User: The target is the transcriptional repressor NrdR, from Bacteria candidate phyla.

Target sequence: MRCPVCNFYDTKVVDSRLLPEGLSIRRRRECEKCQFRFSTLEEIELLDLTVVKRDGTREAYNRGKIEEGLHNALEKRPYTAENFQLLIHAIERDIQKRKKREITTQDIGEIVMNRLKGFDKIAYIRFASVYRAFEDVETFQKELGKLLGRAAAQPSPKRRRGRLKKKIKK

Starting minibinder: NNMTPKERLKAEVLAVYDELDPLLDKLLPLMEEWIRRMDAGDESPETEREIDRLEVEINEVAKKSLAIQKANREAFIEFFAPLL

A model of the two together, with the target as the first chain:
């Protein structure tokens, strides 16, 4: 790797550390010519992944589009830059677990929604309304009821608010 | 004035979120409390009434959000879910 200061073509690795998630390697390097020390970060890339959109068009996977969509879903919601990066990494890990060179926007949307649900329930509802193309309030309430019912995760079937309220009152 | 149609759509959507978010922030802990009380056999008609009131308000605000999305479907997808 070239030195960023003097452009000498060879720098040596003087230390390597695996970051806590095990998905990135930080290396310290020293230029063999000018002794400038710098750090590099090795990360896994999804460069060979093709996204098949709902209209059948194909494009290369773009992390920036997921980031942009999540940023907009999280507008005015509290989060740290660190926690946002962890969310992005978790989504990309779930995409990689599919072990396919192609993925549909439907599959990506489901992965994003599953991770967003655990991150911020309100942002989840915002994103789901777009992804699932909610056309009416009844569909919106159904998703809200699923979110709240899952948060209550009880063995008793008869007292879960929302879903049970609608079914009992039939 | 100098706002693009996309910027105006974002402003409309964020205004709806400003109405919706406080209602959802109130509703979620009340539902958790209601479920906890029901599991302990401790009924709370007051909690149920407040939940019902919030759900009515949430439905009215949700209608605004859905109407904006329906009228601006392609721009809204590009803005919130550009991979769709």

Model: All the structures and binding outcomes discussed here come from computation, and none is a measurement.

User: What does D25E/F79A do?

Model: It is computed to make little difference, so the starting design remains the current lead. In binder helix 1, the longer Glu25 keeps the salt bridge to target Arg77 and also reaches Ile122. In helix 3, Ala79 retains a backbone hydrogen bond to target Asn72 but loses the ring's contact with it. Gain and loss may cancel.

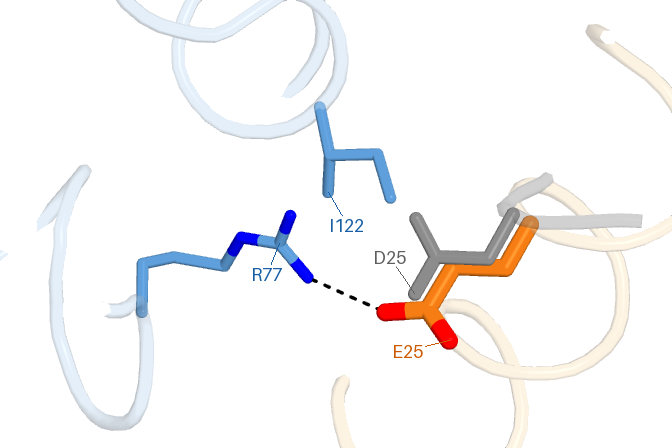
D25E near target Arg77 and Ile122, with the old side chain gray, the new one orange and target residues blue. Each close-up shows one of several predicted models, with close polar atoms joined by dashes; a bond that most other predictions lack is treated as absent in the text.

User: How does D39R/R73E fare?

Model: This candidate is expected to hurt. Binder Arg73, in helix 3, lies against target Ala133 and hydrogen-bonds to the Val130 backbone, whereas Glu73 holds no steady contact. Binder Arg39 finds target Ile168, but the pose shifts and helix 1 loses salt bridges to target Arg77 and Lys121. Either charge reversal could be responsible.

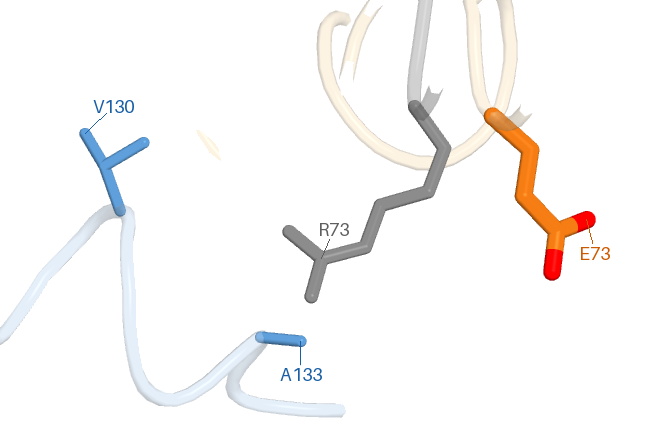
R73E with target Val130 and Ala133.

User: And D18N/K63L?

Model: The pair is computed to be unfavorable. Both substitutions remove a charge: binder Asp18 pairs with target Lys76, and Lys63, in helix 2, rests against target Val137. Losing the salt bridge may matter, but the candidate cannot be placed reliably, leaving its new contacts unknown.

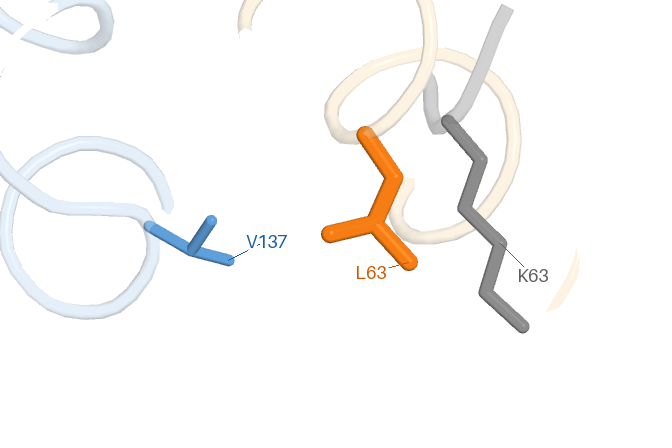
K63L beside target Val137.

User: What about F79N/P82R?

Model: These are expected to hurt, again with no dependable binding geometry. Binder Phe79 normally meets target Asn72, and Pro82, in the terminal loop, meets target Lys65. Putting arginine beside lysine while giving up proline's rigidity could unsettle this end, though the pair isolates neither substitution.

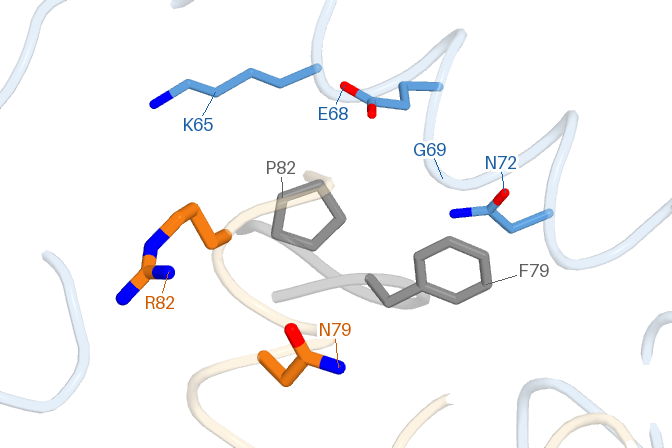
P82R and F79N near target Lys65, Glu68, Gly69 and Asn72.

User: What happens with N59D/A81W?

Model: The expected effect is neutral. Binder Asp59 preserves the contact with target Val137 and the hydrogen bond to Gln141. In the loop, Ala81 touches only target Phe127, while Trp81 also reaches Ile66, Gly69, Leu70 and Val112. That broader contact brings no evident benefit, and the current lead stays.

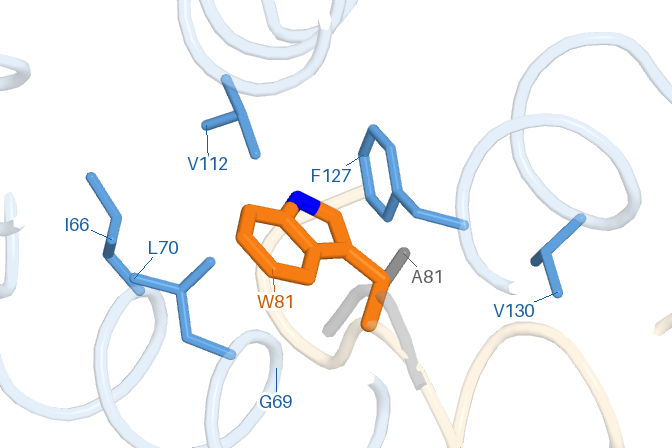
A81W among target Ile66, Leu70, Val112 and Phe127.

User: How about K63R/L83F?

Model: This is expected to help, and it becomes the current lead. Binder Arg63 touches target Val137 as lysine does. In the loop, Phe83 keeps leucine's contacts with target Lys65, Ile66 and Ile108 and adds Gly109, Val112 and Phe127. The ring plausibly fills this largely hydrophobic pocket better, although binder Lys70 also gains a salt bridge to target Glu135 and neither substitution is tested alone.

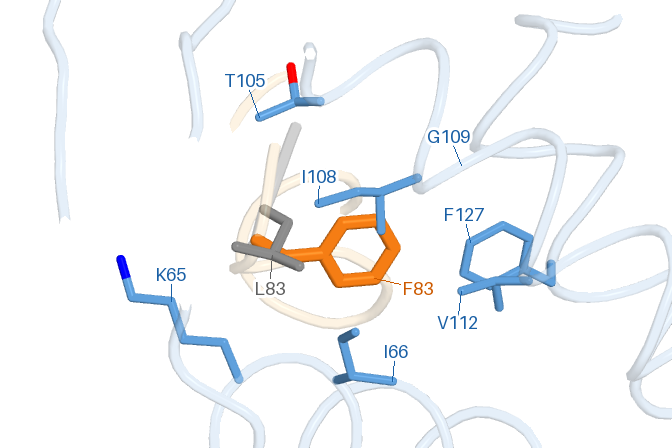
L83F among target Lys65, Ile66, Ile108, Val112 and Phe127.

User: What comes of F76Y/I77F?

Model: No clear change is computed, so neither is kept. In helix 3, Tyr76 sits against target Val130 just as phenylalanine does, and Phe77 makes fuller contact with target Arg54 than isoleucine. Meanwhile, binder Arg73 loses its hydrogen bond to the target backbone, perhaps offsetting that gain.

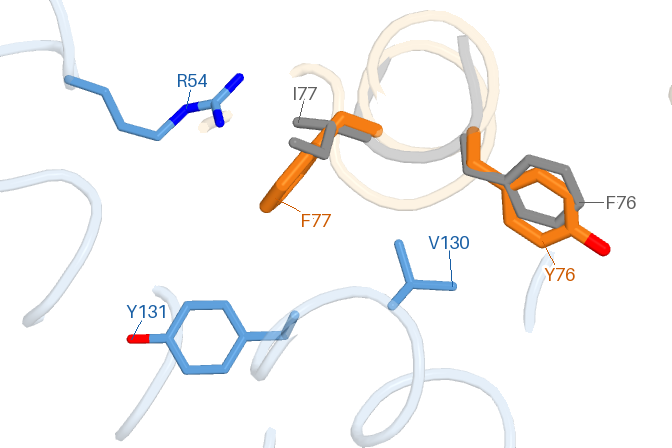
I77F and F76Y near target Arg54, Val130 and Tyr131.

User: And R49A alone?

Model: It is expected neither to help nor to hurt. Binder position 49, in helix 2, has no lasting target contact as arginine or alanine, which probably explains the indifference. The current lead keeps Arg49.

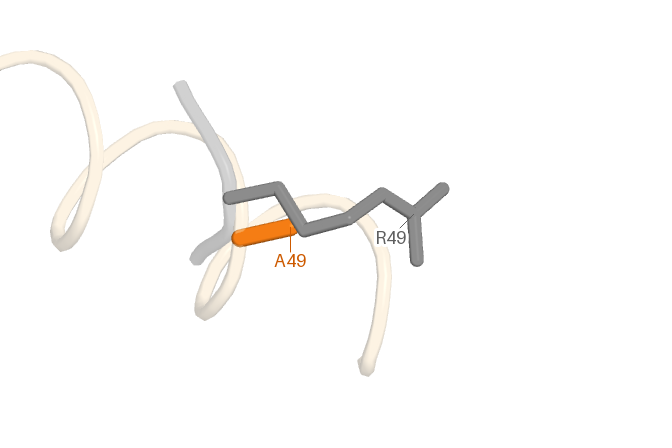
R49A, with no target residue close enough to draw.

User: What does M38R/L84Q do?

Model: The combination is computed to be favorable and becomes the current lead. Binder position 38 has no steady target contact either way. At the binder's tip, Leu84 leans on target Thr105 and Tyr131, while Gln84 hydrogen-bonds to both and to Arg54, and its backbone bonds to Lys53. An amide seems suited to these polar neighbors, but binder helix 1 also gains hydrophobic contacts, so the credit is uncertain.

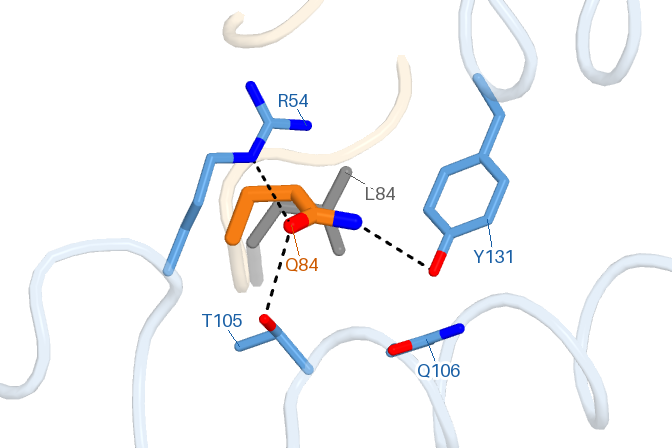
L84Q with target Arg54, Thr105 and Tyr131.

User: How does L28I fare?

Model: It is expected to help and is carried forward. Either side chain at this helix 1 position touches target Ile122 and Leu148, so the direct contacts do not explain the gain. Elsewhere, binder Arg73 no longer sits near the like charge of target Arg54, while the salt bridge from binder Lys70 to target Glu135 disappears.

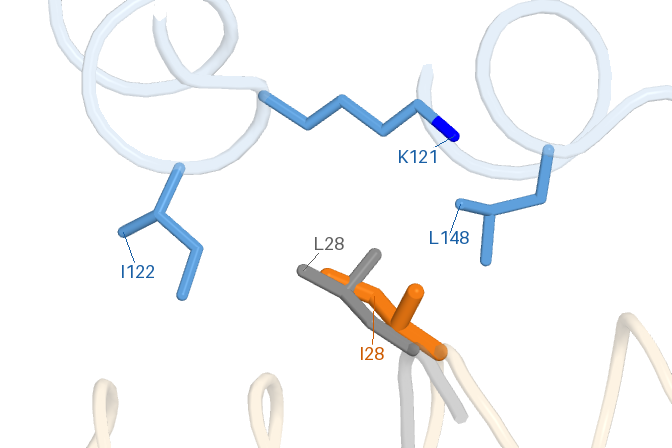
L28I beside target Lys121, Ile122 and Leu148.

User: What about E55K/F83H?

Model: This candidate is computed to be strongly unfavorable. In helix 2, binder Glu55 forms a salt bridge with target Arg150, which Lys55 cannot replace. Binder His83 gives up phenylalanine's contacts with target Ile108, Gly109 and Phe127, turning toward Glu59 and Asn62 for hydrogen bonds. Both the charge reversal and the more polar ring plausibly contribute.

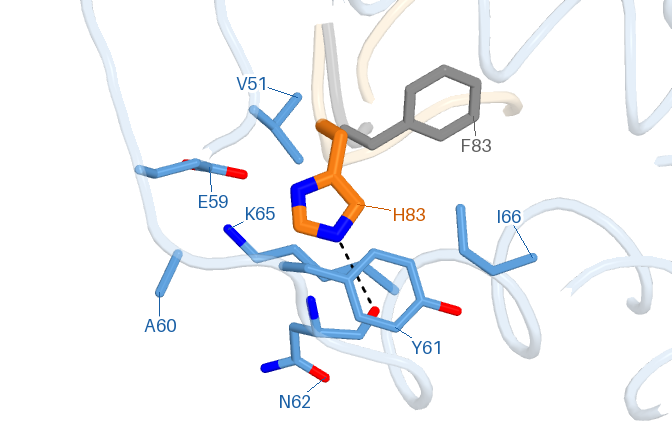
F83H near target Val51, Glu59, Tyr61, Asn62, Lys65 and Ile66.

User: And M31L/I51Y?

Model: Together they are expected to hurt. Binder Leu31 keeps methionine's contact with target Leu148 but trades Arg150 for Leu144. Binder Tyr51 reaches target Arg160, where isoleucine has no steady partner. The pose moves and binder Asp21 loses its salt bridge to target Arg77, so the new contacts may come at the expense of established ones.

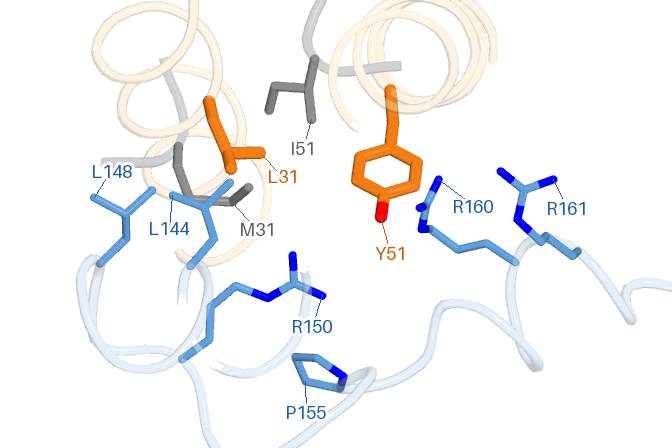
M31L and I51Y with target Leu144, Leu148, Arg150 and Arg160.

User: What happens with D25E/F79I?

Model: A favorable effect is computed, making this the current lead. Binder Glu25 again pairs with target Arg77 and touches Ile122. Ile79 keeps both the backbone hydrogen bond and the side-chain contact with target Asn72, which binder Lys10 now also hydrogen-bonds. Comparison with D25E/F79A suggests that position 79 benefits from more bulk than alanine offers, though the current lead has changed in between.

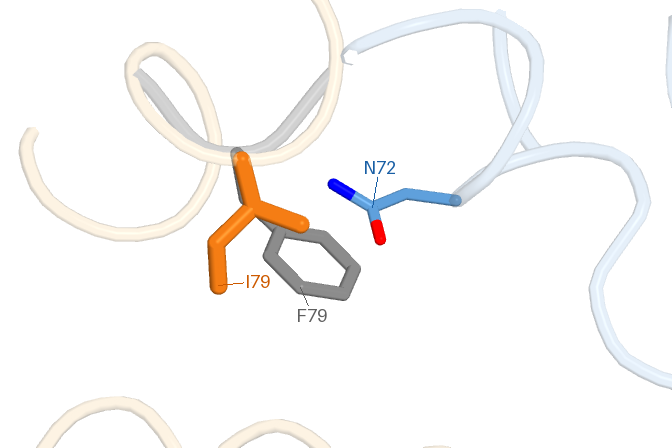
F79I beside target Asn72.

User: How about E55D/Q84L?

Model: The expected result is essentially unchanged, and the current lead stands. Binder Asp55 retains the salt bridge to target Arg150 and adds a hydrogen bond to Gln141. Binder Leu84 loses the hydrogen bond to target Thr105 but still lies against it, Arg54 and Tyr131. Glutamine may therefore be dispensable, unless Asp55 compensates.

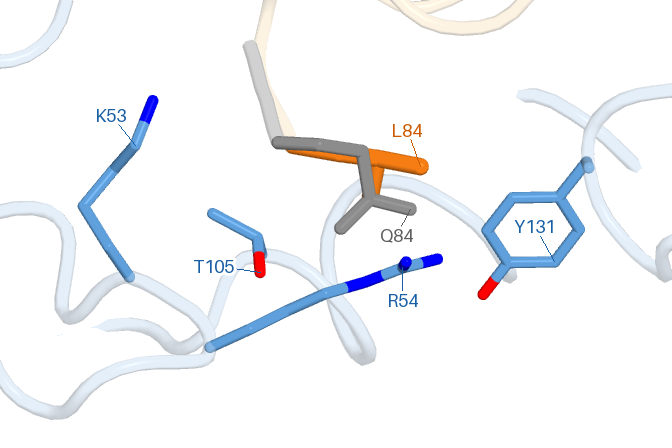
Q84L with target Lys53, Arg54, Thr105 and Tyr131.

User: What does Y17G/Q84S do?

Model: It is computed to be unfavorable. Binder Tyr17 lies against target Arg126; glycine removes that contact and may weaken helix 1. The short Ser84 stays near target Lys53 and Arg54 but no longer reaches Thr105 or Tyr131. Lost side-chain reach at either position could explain the decline.

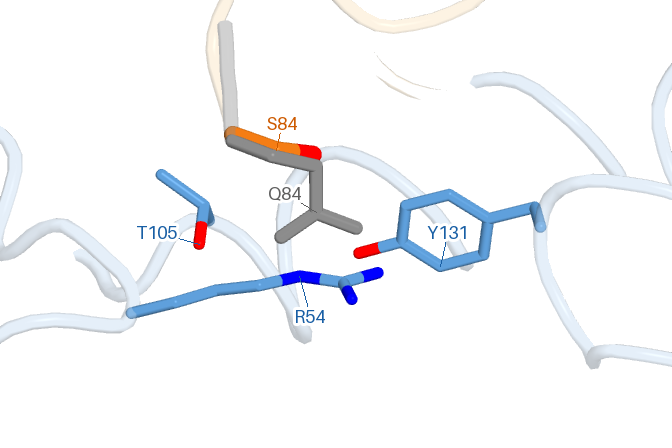
Q84S near target Arg54, Thr105 and Tyr131.

User: And M31E/A40I?

Model: These are computed to be about neutral and are not kept. Binder Glu31 preserves methionine's contacts with target Leu148 and Arg150 and adds a salt bridge to the latter. The cost of placing a charge beside leucine may offset that bond. Binder position 40 stays out of steady contact.

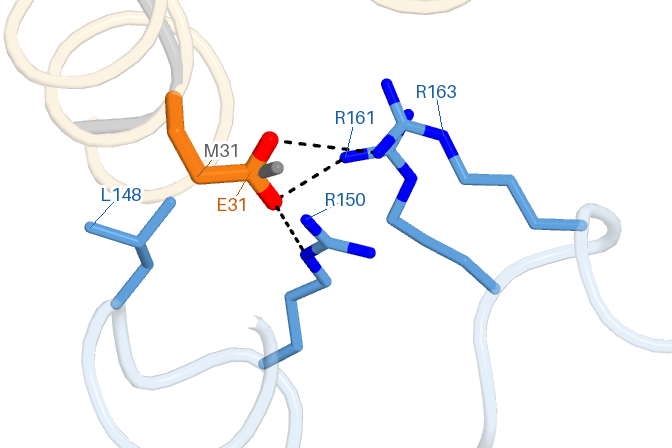
M31E with target Leu148, Arg150, Arg161 and Arg163.

User: Which design is best overall?

Model: The one carrying D25E/L28I/M38R/K63R/F79I/L83F/L84Q. It is predicted to bind far better than the starting design, with a confidently modelled interface.

Final sequence: NNMTPKERLKAEVLAVYDELDPLLEKLIPLMEEWIRRRDAGDESPETEREIDRLEVEINEVARKSLAIQKANREAFIEIFAPFQ

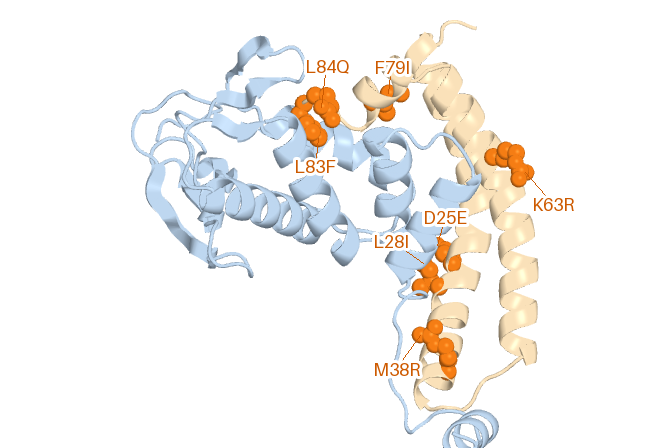
The whole final complex, with the target pale blue, the binder pale orange and side chains that differ from the start as orange spheres.

User: What does this target want from a binder?

Model: The predictions favor acidic side chains facing the target's basic ones: binder Asp18, Asp21 and Glu25 toward target Lys76, Arg77 and Arg126, and glutamate or aspartate at 55 toward target Arg150. Between these, binder Leu24, Leu27 and Ile28 cover the hydrophobic patch of target Ile122, Leu144 and Leu148. Binder Tyr17 rests against target Arg126, while Lys70 and Arg73 pair with target Glu135.

Toward the binder's end, the predictions favor isoleucine at 79 against target Asn72 and phenylalanine at 83 among target Ile66, Ile108 and Phe127. Position 84 appears to need enough length to reach target Thr105 and Tyr131, as glutamine and leucine both have.

They disfavor candidates that reverse the charge at binder 55 or 73, neutralize 18, strip the side chain from 17, or put polar residues at 79, 82 or 83, although each warning comes from paired substitutions. Added contacts alone, as with binder Trp81 or Tyr51, do not ensure better predicted binding.